# Designing a helical minibinder against a PRC-barrel domain protein

What is the target? It is a PRC-barrel domain containing protein from Burkholderiaceae, and the sequence shown may be only one domain of it.

Target sequence: MTTLHTPDRPVDDGNGGKLVEHDSGDEPGPMVTTTDGLKGSKIVASDGEDVGSVFDIVLDLHHGRIAYAVASSGGTGEMLCAIPWNAMKYDIGDKSFHLDVTAAHVKGTPGFDDEHWPVMTQSRWGMSLHQYYNRTPYWVAG

Where does the binder sit? The site combines target loops, around Thr109 to Phe112 and His116 to Gln122, with a helical stretch from Arg124 to Tyr132. It offers aromatic and nonpolar surface (Trp125, Leu129, Tyr132), a positive charge (Arg124) and exposed backbone. The binder is a 66-residue minibinder that meets this site with its third helix.

Starting binder, the first reference: SLREDLREAFDRVRARTKDPTLRRELDELRESAEKAMKSLEEDSPLFYLRYDNARRKLRSIERKAQ

In silico complex, binder last:
């Protein structure tokens, strides 16, 4: 009979999120990371093209949801675009986000710089962006 | 319509802007926005995203002109 537990610890420190290592022999808990752990994660379009990396994460404080990832094509704040969170799937194996639209589709939205963000609290902008990505707005679905 | 609203907004800001550099920036923005929206239907989601982008850039120039 043993009572020893293996403490949780980070298992990976790549360009994606950080993961907390779980005890062996226990069921895995929720998959969690920090926003800092997500920044810099690569975003890959359905055609395999790299559309940039996570520059920032936008939270909806009213609904308690992640609203958007803000992607940077240059790794700086000069060429940003917003992507609905529910349009992306995180792949733990390659530590990147994947889209079901092409890179051309992503680049079809107007970009912005870090000094001139869209008014993301305006519901029409958010509805239009979700519709462009063929998603129901996260605040409607749930 | 959003096209008319944008056109009127551009006209209003340009009429109030004296700086030749900012007036040139306004003309370039107007041309770029019209080109970006020329083939889009006004009820499409991409039309609204590009309309919103043009309004934000216009407001930025307006602030510089004041």
């Amino acid at each position: 009979m043993t009572t020893l537990h293996t403490p949780d610890r980070p298992v990976d420190d790549g360009n994606g999120g950080k993961l907390v290592e779980h005890d062996s022999g226990d069921e895995p808990g929720p998959m969690v990371t920090t926003t800092d752990g997500l920044k810099g994660s690569k975003i890959v379009a359905s055609d395999g093209e790299d559309v940039g990396s996570v520059f920032d994460i936008v939270l909806d404080l009213h609904h308690g949801r992640i609203a958007y990832a803000v992607a940077s094509s240059g790794g700086t704040g000069e060429m940003l675009c917003a992507i609905p969170w529910n349009a992306m799937k995180y792949d733990i194996g390659d530590k990147s986000f994947h889209l079901d639209v092409t890179a051309a589709h992503v680049k079809g939205t107007p970009g912005f710089d870090d000094e001139h963000w869209p008014v993301m609290t305006q519901s029409r902008w958010g509805m239009s962006l979700h519709q462009y990505y063929n998603r129901t707005p996260y605040w409607v679905a749930g | 319509s959003l096209r008319e609203d944008l056109r009127e907004a551009f006209d209003r800001v340009r009429a109030r802007t004296k700086d030749p550099t900012l007036r040139r920036e306004l003309d370039e923005l107007r041309e770029s926005a019209e080109k970006a929206m020329k083939s889009l239907e006004e009820d499409s989601p991409l039309f609204y995203l590009r309309y919103d982008n043009a309004r934000r850039k216009l407001r930025s120039i307006e602030r510089k002109a004041q």

No laboratory binding measurements support the outcomes below; they and the structures are computed predictions. Each variant is compared with the reference, meaning the best design so far.

## Tyr48Asn

Problem: Tyr48 sits on the binder's third helix, facing the target. How is the Tyr48Asn variant predicted to fare against the reference?

Solution: It is predicted to fare far worse. In the reference, Tyr48 hydrogen-bonds to target Gln122 and lies against Arg124, Trp125 and Ser128. With Asn48, the model finds no reliable placement for the binder. A likely reason is that Asn is smaller than Tyr and brings no charge to offer Arg124 in exchange. The starting binder remains the reference.

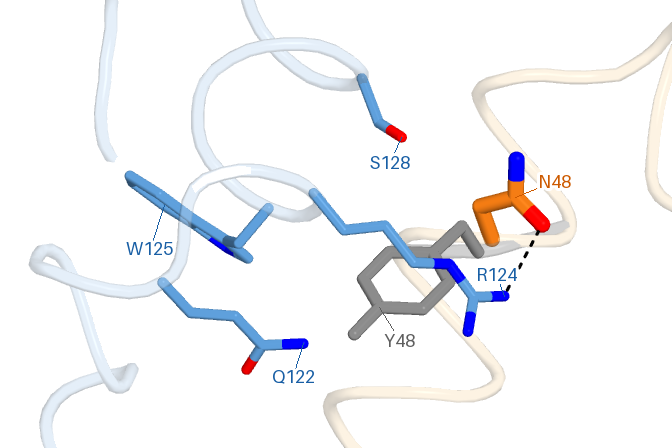
Close-up of Tyr48Asn near target residues Gln122, Arg124, Trp125 and Ser128, with the old side chain gray, the new one orange and the target blue. In every panel, a dashed line is a polar contact in that particular model; a bond that most other predictions lack is treated as absent in the text.

## Leu49Val, Arg50His, Arg56Asn and Ser60Glu

Problem: These four substitutions run along the third helix. Which label suits the combination: beneficial, detrimental or neutral?

Solution: Detrimental, by a large predicted margin. Leu49 touches target Pro110, Trp125, Ser128, Leu129 and Tyr132; Val49 loses Trp125 and Tyr132. His50 keeps Arg50's contact with Pro110 and its hydrogen bond to the backbone of Gly108. Asn56 gives up the bond to the His116 backbone and turns to Val119 and Gln122, while Glu60 loses Ser60's hydrogen bond to His116. Tyr48 also loses contacts, including its bond to Gln122. Val's smaller side chain may contribute, but the four effects cannot be separated. The reference is unchanged.

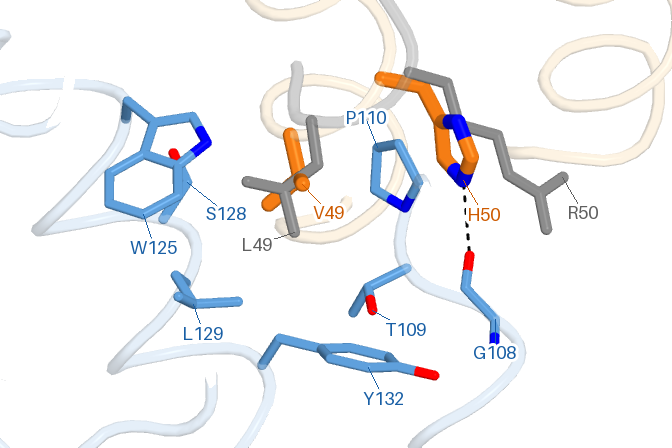
Close-up of Leu49Val and Arg50His with target residues Gly108, Thr109, Pro110, Trp125, Ser128, Leu129 and Tyr132.

## Tyr48Asp and Arg56Val

Problem: Say we engineer Tyr48Asp and Arg56Val into the starting binder. Gain, loss or no real change in predicted binding?

Solution: Loss, a plain one. Asp48 forms a salt bridge with target Arg124 and a hydrogen bond to Ser128, but Tyr48's contacts with Gln122 and Trp125 disappear. Val56 rests on His116 and Trp117 without Arg56's hydrogen bond to the His116 backbone. Nearby, Pro45 loses Ser128 and Tyr132. The new charge pairing is sensible chemistry, so the loss may lie in what is given up around it; the pair does not show which substitution costs more. The starting binder is still the reference.

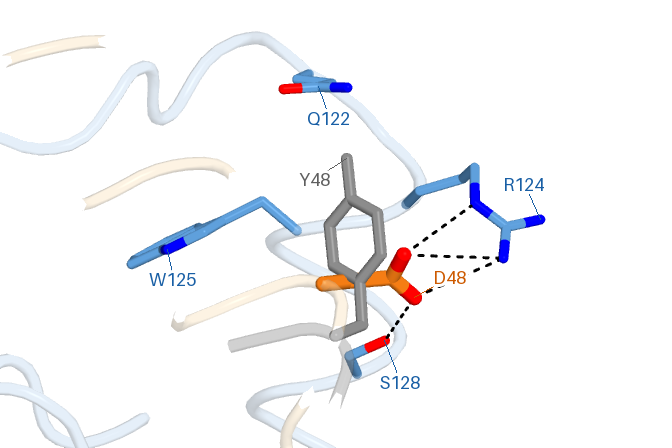
Close-up of Tyr48Asp with target residues Gln122, Arg124, Trp125 and Ser128.

## Asp52Phe

Problem: Asp52, on the third helix, faces target Trp125. Would the Asp52Phe variant be expected to bind less well than the reference?

Solution: No, it is predicted to bind better. Asp52 touches only Trp125, whereas Phe52 reaches Gln122, Arg124 and Trp125. The probable reason is that a large aromatic side chain suits Trp125 better than a small charged one. There is a price: Tyr48 loses its bond to Gln122 and keeps only Arg124. Elsewhere, Arg56 now touches His116, and Lys57 forms a salt bridge with target Glu78. This variant becomes the reference.

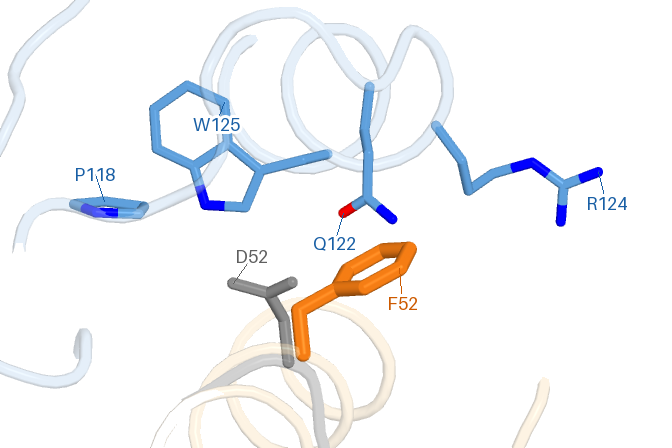
Close-up of Asp52Phe with target residues Pro118, Gln122, Arg124 and Trp125.

## Ser32Lys

Problem: Ser32 lies on the binder's second helix, with no steady contact to the target. Where does the Ser32Lys variant stand relative to the reference in predicted binding?

Solution: Far behind the reference. The model no longer settles on a dependable binding arrangement. Since Ser32 makes no steady contact to begin with, the interface does not explain this result. The Phe52 design stays as the reference.

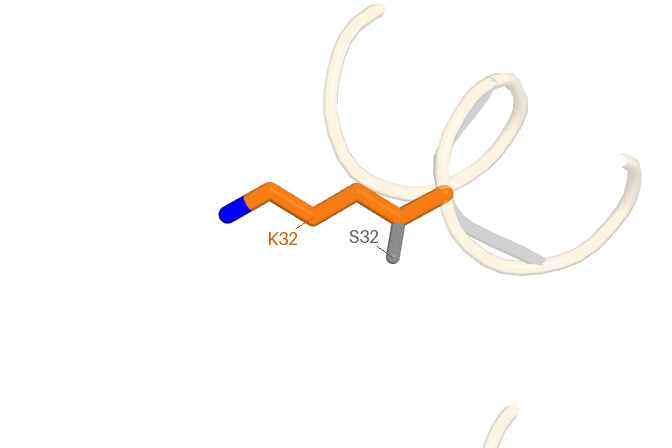
Close-up of Ser32Lys laid onto the earlier design's pose, with no target residue close enough to be drawn.

## Glu41Pro and Asn53Gln

Problem: Glu41 is in a binder loop away from the target, while Asn53 is on the third helix beside target Pro110. Should this pair be prioritized when choosing which binders to make?

Solution: No, deprioritize it; predicted binding falls sharply. Glu41 has no steady target contact, and Asn53 touches Pro110. With both substitutions, the predicted placement is unreliable. Proline restricts the backbone, so Glu41Pro may disturb the binder's own shape, but the pair cannot confirm that or clear Asn53Gln. Neither substitution is carried forward.

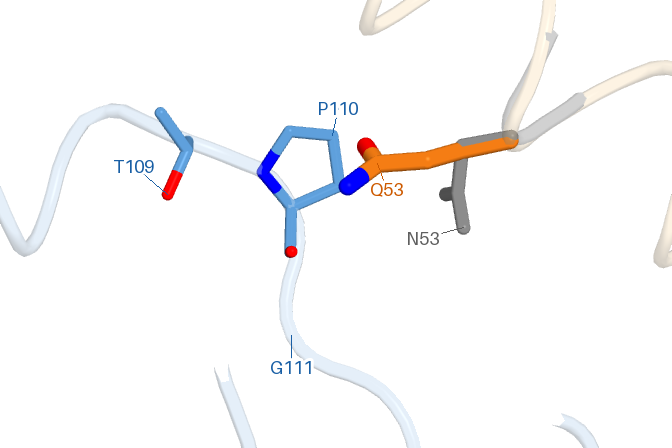
Close-up of Asn53Gln laid onto the earlier design's pose, with target residues Thr109, Pro110 and Gly111.

## Pro45Gln, Tyr48Trp, Asn53Phe and Arg56Gly

Problem: Four contact positions on the third helix change at once. Briefly, how is this variant predicted to compare with the reference?

Solution: Much worse. In the reference, Pro45 touches target Ser128, Gln131 and Tyr132, Tyr48 touches Arg124, and Asn53 touches Pro110. Arg56 contacts His116 and hydrogen-bonds to its backbone. None of these contacts can be traced with confidence in the variant. Gly56 has no side chain to replace Arg56's, which may hurt, but the blame cannot be divided among the four. The reference holds.

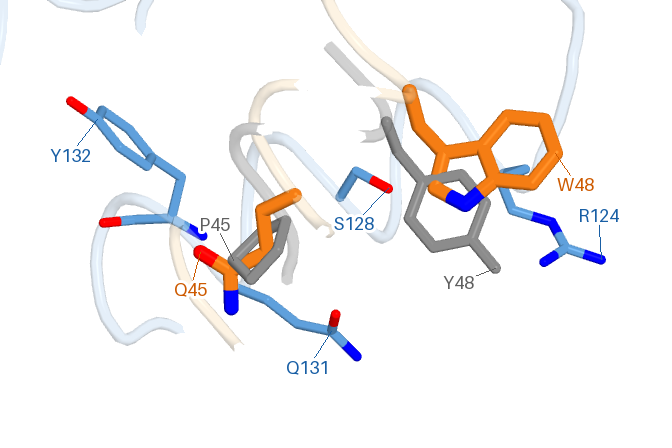
Close-up of Pro45Gln and Tyr48Trp with target residues Arg124, Ser128, Gln131 and Tyr132.

## Leu46Val, Tyr48Trp, Leu49Tyr and Arg56Glu

Problem: This set changes two nonpolar side chains, one aromatic and one positive charge on the third helix. Beneficial, detrimental or neutral?

Solution: Detrimental, and strongly so in the prediction. Leu46 touches target Tyr132, and Leu49 touches Trp125, Ser128, Leu129 and Tyr132. Tyr48 and Arg56 add contacts at Arg124 and His116. The variant has no trustworthy pose in which to look for replacements. Tyr49 is bulkier and more polar than Leu49, a possible problem in a nonpolar spot, though no single substitution can be held responsible. The Phe52 design remains the reference.

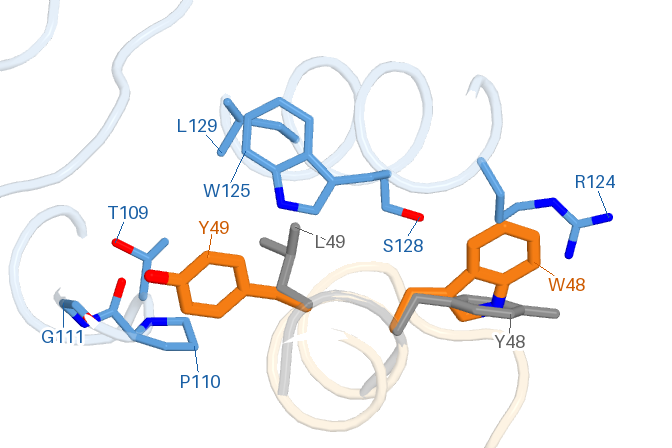
Close-up of Leu49Tyr and Tyr48Trp laid onto the earlier design's pose, with target residues Thr109, Pro110, Gly111, Arg124, Trp125, Ser128 and Leu129.

## Leu46Ser, Phe52Leu, Arg56Ile and Lys57Tyr

Problem: Suppose these four substitutions enter the reference together. Is a gain, a loss or no real change predicted?

Solution: A plain loss. Ser46 has only marginal contact with target Tyr132, and Leu49 loses Tyr132 too, though it gains Pro110. Leu52 keeps Gln122 and Trp125 but drops Arg124. Ile56 still touches His116 without bonding to its backbone. Tyr57 swaps the salt bridge with Glu78 for hydrogen bonds to Asp113 and contact with His116. The weaker hold on Tyr132 may matter, since Ser is small and polar, but the set does not isolate it. Nothing is carried forward.

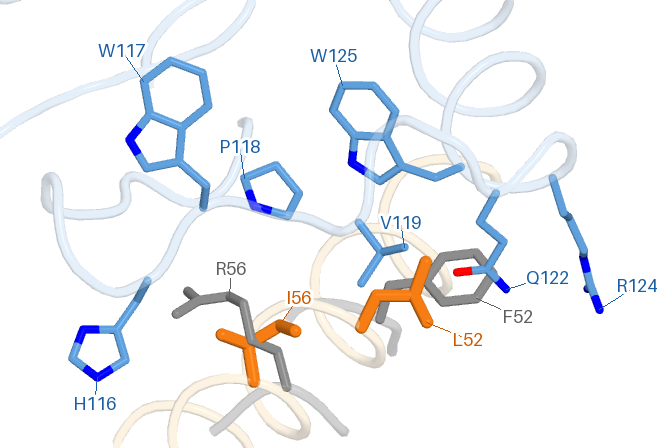
Close-up of Arg56Ile and Phe52Leu with target residues His116, Trp117, Pro118, Val119, Gln122, Arg124 and Trp125.

## Thr17Val, Leu26His, Tyr48Asp and Arg50His

Problem: Thr17 and Leu26 lie away from the target; Tyr48 and Arg50 face it. Would this variant be expected to bind less well than the reference?

Solution: No, about as well. Asp48 forms a salt bridge with target Arg124 and a hydrogen bond to Ser128. Against that, His50 keeps Pro110 but loses the bond to the Gly108 backbone, Leu49 trades Trp125 for Pro110, and Lys57 loses its salt bridge with Glu78. Gains and losses may roughly cancel. Val17 and His26 still make no steady contact. With no predicted advantage, the set is not adopted.

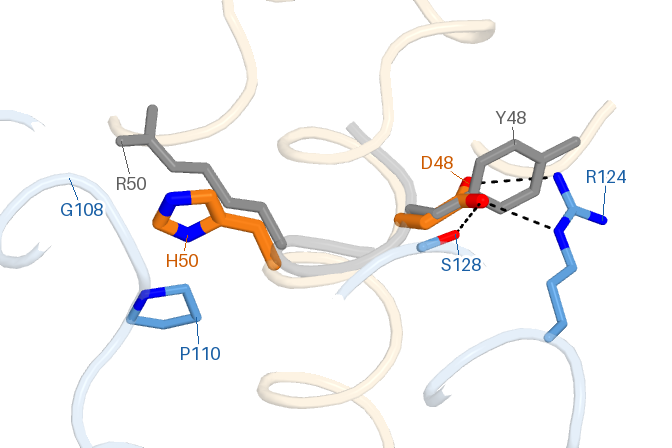
Close-up of Tyr48Asp and Arg50His with target residues Gly108, Pro110, Arg124 and Ser128.

## Ser32Lys, Arg50His, Asn53Gln and Arg56Val

Problem: One substitution lies off the interface and three lie on the third helix. Where does the variant stand relative to the reference in predicted binding?

Solution: Ahead of the reference. His50 keeps both Pro110 and the hydrogen bond to the Gly108 backbone. Gln53 holds Pro110 and adds a hydrogen bond to the His116 backbone, where Arg56 bonded before; Val56 keeps touching His116. Leu46 gains Thr109, Leu49 gains Pro110, and Lys57 exchanges its salt bridge with Glu78 for contact with His116. Gln's longer polar side chain plausibly helps, but the credit belongs to the set. All four substitutions join Phe52 in the new reference.

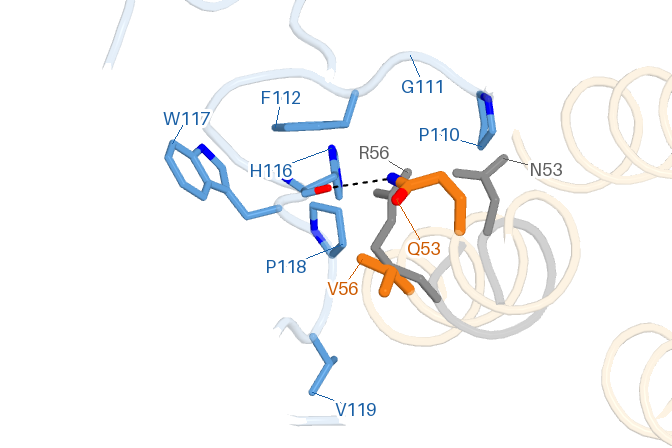
Close-up of Arg56Val and Asn53Gln with target residues Pro110, Gly111, Phe112, His116, Trp117, Pro118 and Val119.

## Leu49Phe

Problem: Leu49 sits amid the nonpolar part of the interface. Should Leu49Phe be prioritized when choosing which binders to make?

Solution: No, deprioritize it; predicted binding falls by a large margin. Phe49 keeps target Pro110, Ser128, Leu129 and Tyr132 and adds Thr109, but loses Trp125. His50 also loses its hydrogen bond to the Gly108 backbone. Phe is nonpolar like Leu, so its greater bulk is the likelier difficulty. Leu49 stays in the reference.

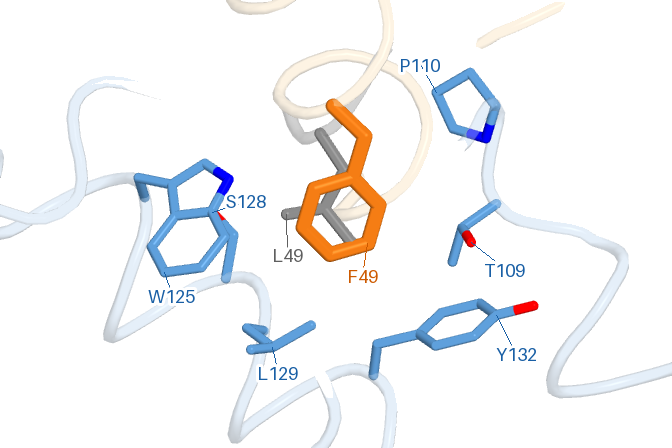
Close-up of Leu49Phe with target residues Thr109, Pro110, Trp125, Ser128, Leu129 and Tyr132.

## Leu49Asn

Problem: The same position now receives a polar side chain. How, in brief, is the Leu49Asn variant predicted to do against the reference?

Solution: Far worse. Leu49 lies against Pro110, Trp125, Ser128, Leu129 and Tyr132, and with Asn49 the model cannot place the binder with any confidence. Asn is polar, which probably suits these largely nonpolar surroundings poorly. The reference does not move.

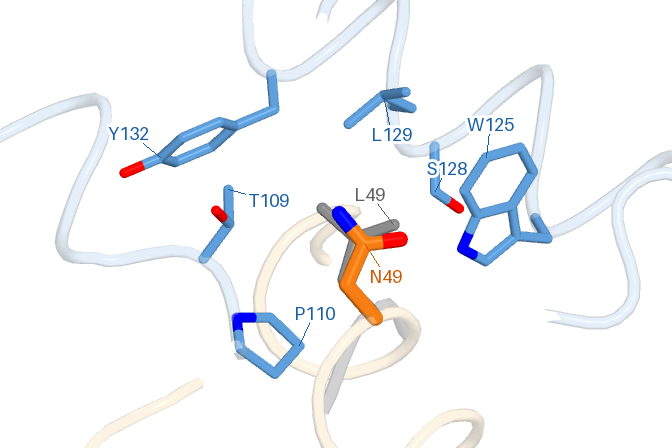
Close-up of Leu49Asn laid onto the earlier design's pose, with target residues Thr109, Pro110, Trp125, Ser128, Leu129 and Tyr132.

## Val56Phe

Problem: Val56 rests on target His116. Which label fits Val56Phe: beneficial, detrimental or neutral?

Solution: Detrimental, with a large predicted drop. Phe56 itself gains, touching Val119 as well as His116, and Tyr48 regains Gln122 and Trp125. Yet Leu49 loses Tyr132, and Phe52 exchanges Arg124 for Pro118. The bulky ring may disturb its neighbors, although the contacts alone do not clearly account for so large a fall. Val56 is retained.

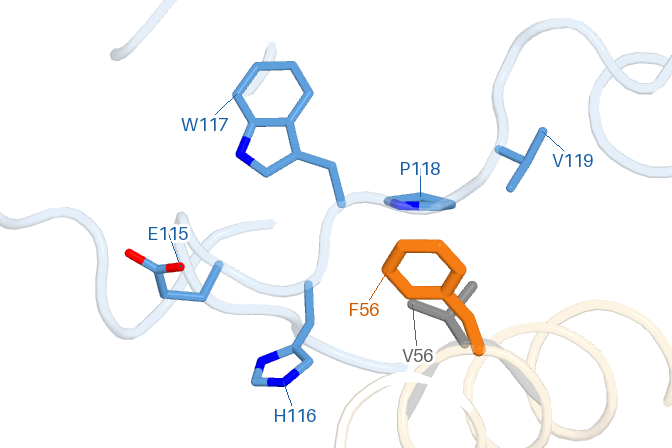
Close-up of Val56Phe with target residues Glu115, His116, Trp117, Pro118 and Val119.

## Tyr48Asp and Lys57Val

Problem: Say Tyr48Asp and Lys57Val are built into the current reference. Gain, loss or no real change in predicted binding?

Solution: Gain. Tyr48 touches only Arg124 here, whereas Asp48 forms a salt bridge with it, hydrogen-bonds to Ser128 and also rests against Ser128. Val57 keeps Lys57's contact with His116. The opposite charges of Asp48 and Arg124 offer a likely reason, though Lys57Val may contribute. Both substitutions enter the new reference.

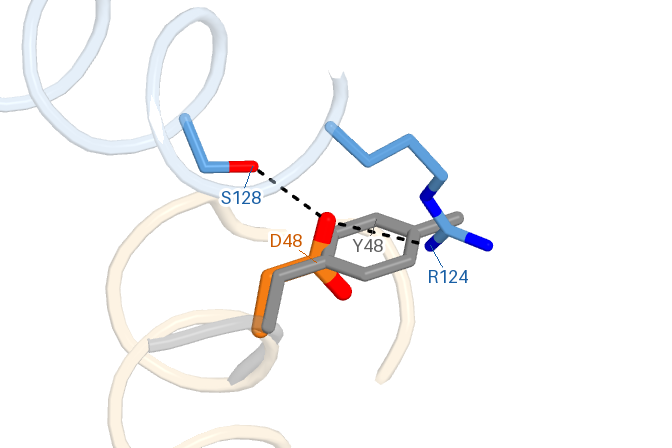
Close-up of Tyr48Asp with target residues Arg124 and Ser128.

## Leu46Tyr, His50Ser, Phe52Gln and Val57Leu

Problem: Four contact positions on the third helix change together. Would this variant be expected to bind less well than the reference?

Solution: Yes, far less well. Tyr46 gains contacts with Gly108 and Pro110 and a hydrogen bond to the Gly108 backbone. Ser50, however, loses His50's bond to that backbone and nearly all contact with Pro110. Gln52 keeps Trp125 but loses Gln122 and Arg124, while Leu57 still touches His116. Replacing aromatic Phe52 with a polar side chain may be costly, but the set leaves the shares unresolved. The reference stands.

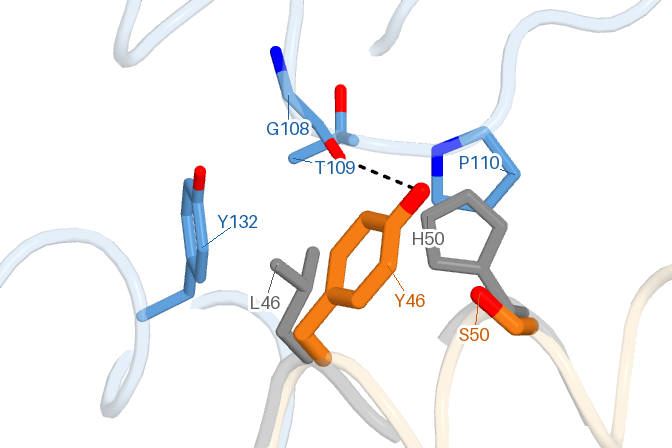
Close-up of Leu46Tyr and His50Ser with target residues Gly108, Thr109, Pro110 and Tyr132.

## Pro45Asn and Phe52Leu

Problem: Pro45 lies near the start of the third helix, and Phe52 lies further along it. Where does this pair stand relative to the reference in predicted binding?

Solution: Level with the reference. Asn45 keeps all of Pro45's contacts: Ser128, Gln131 and Tyr132. Leu52 retains Arg124 and Trp125 but loses Gln122, and Asp48 no longer rests against Ser128. Leu is still nonpolar, which may be why the change is tolerated. Without a predicted gain, the pair is not carried forward.

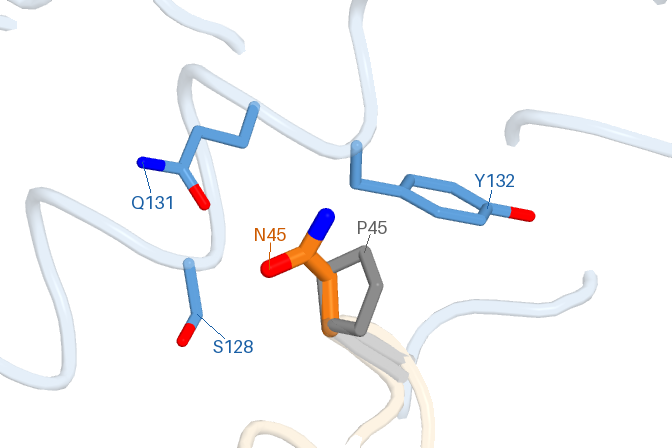
Close-up of Pro45Asn with target residues Ser128, Gln131 and Tyr132.

## Gln53Ile

Problem: Gln53 touches target Pro110 and bonds to the His116 backbone. Should Gln53Ile be prioritized when choosing which binders to make?

Solution: No, deprioritize it; predicted binding falls plainly. Ile53 keeps Pro110 and adds Phe112 and Pro118, but its nonpolar side chain cannot hydrogen-bond to the His116 backbone. His50 also loses its bond to the Gly108 backbone. Losing these polar links probably outweighs the added nonpolar contact. Gln53 stays.

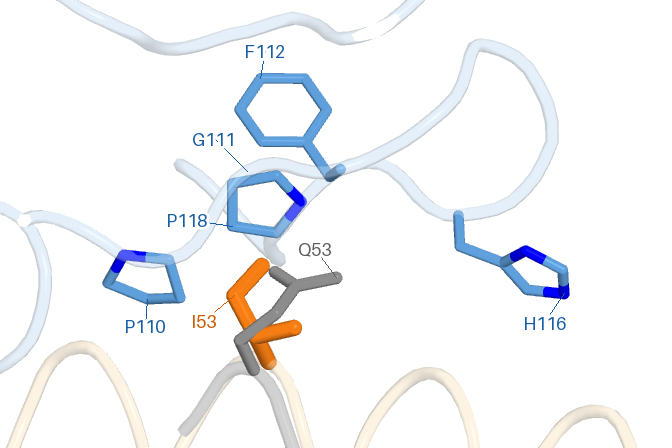
Close-up of Gln53Ile with target residues Pro110, Gly111, Phe112, His116 and Pro118.

## The best design

Which design ends up best? It is the reference that gained Asp48 and Val57, and it also carries Lys32, His50, Phe52, Gln53 and Val56. It is predicted to bind far better than the starting binder.

Final binder sequence: SLREDLREAFDRVRARTKDPTLRRELDELREKAEKAMKSLEEDSPLFDLHYFQARVVLRSIERKAQ

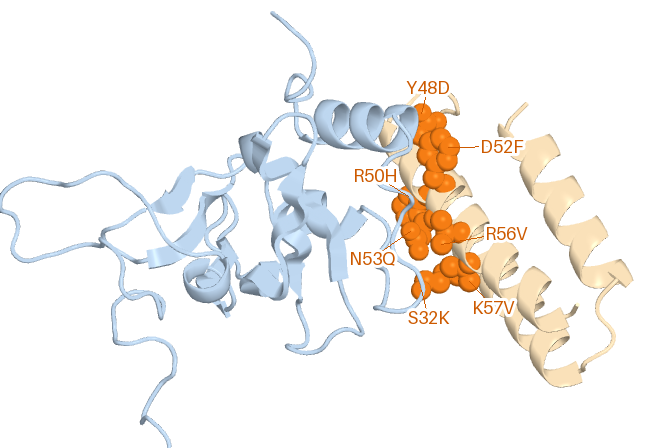
The whole final complex, with the target pale blue, the binder pale orange and the side chains that differ from the start shown as orange spheres.

## What this target wants from a binder

Which positions carry the interface? The predictions favor a third helix with Leu49 at its nonpolar center. Phe and Asn each fail there alone, and Val and Tyr appear only in losing sets, so neither extra bulk nor polarity looks welcome.

What belongs opposite Trp125 and Arg124? Position 52 favors a nonpolar side chain: Phe clearly improves on Asp, and Leu is tolerated alongside Pro45Asn. Position 48 favors Asp facing Arg124, but only in some settings, since Asp48 also appears in a losing pair and a neutral set. Asn48 fails alone.

What suits the loops? Side chains that hydrogen-bond to exposed backbone look useful: His50 to Gly108 and Gln53 to His116. Ile53 is worse alone, whereas support for His50 comes only from combinations. Beside His116, Val56 and Val57 belong to improved sets, and Phe56 fails alone.

What should be avoided? The predictions advise against swapping Leu49, putting a bulky ring at 56, or giving up backbone hydrogen bonds for more nonpolar contact at 53. Caution also applies away from the interface: Lys32 fails alone yet sits in the best design, so its effect appears to depend on context.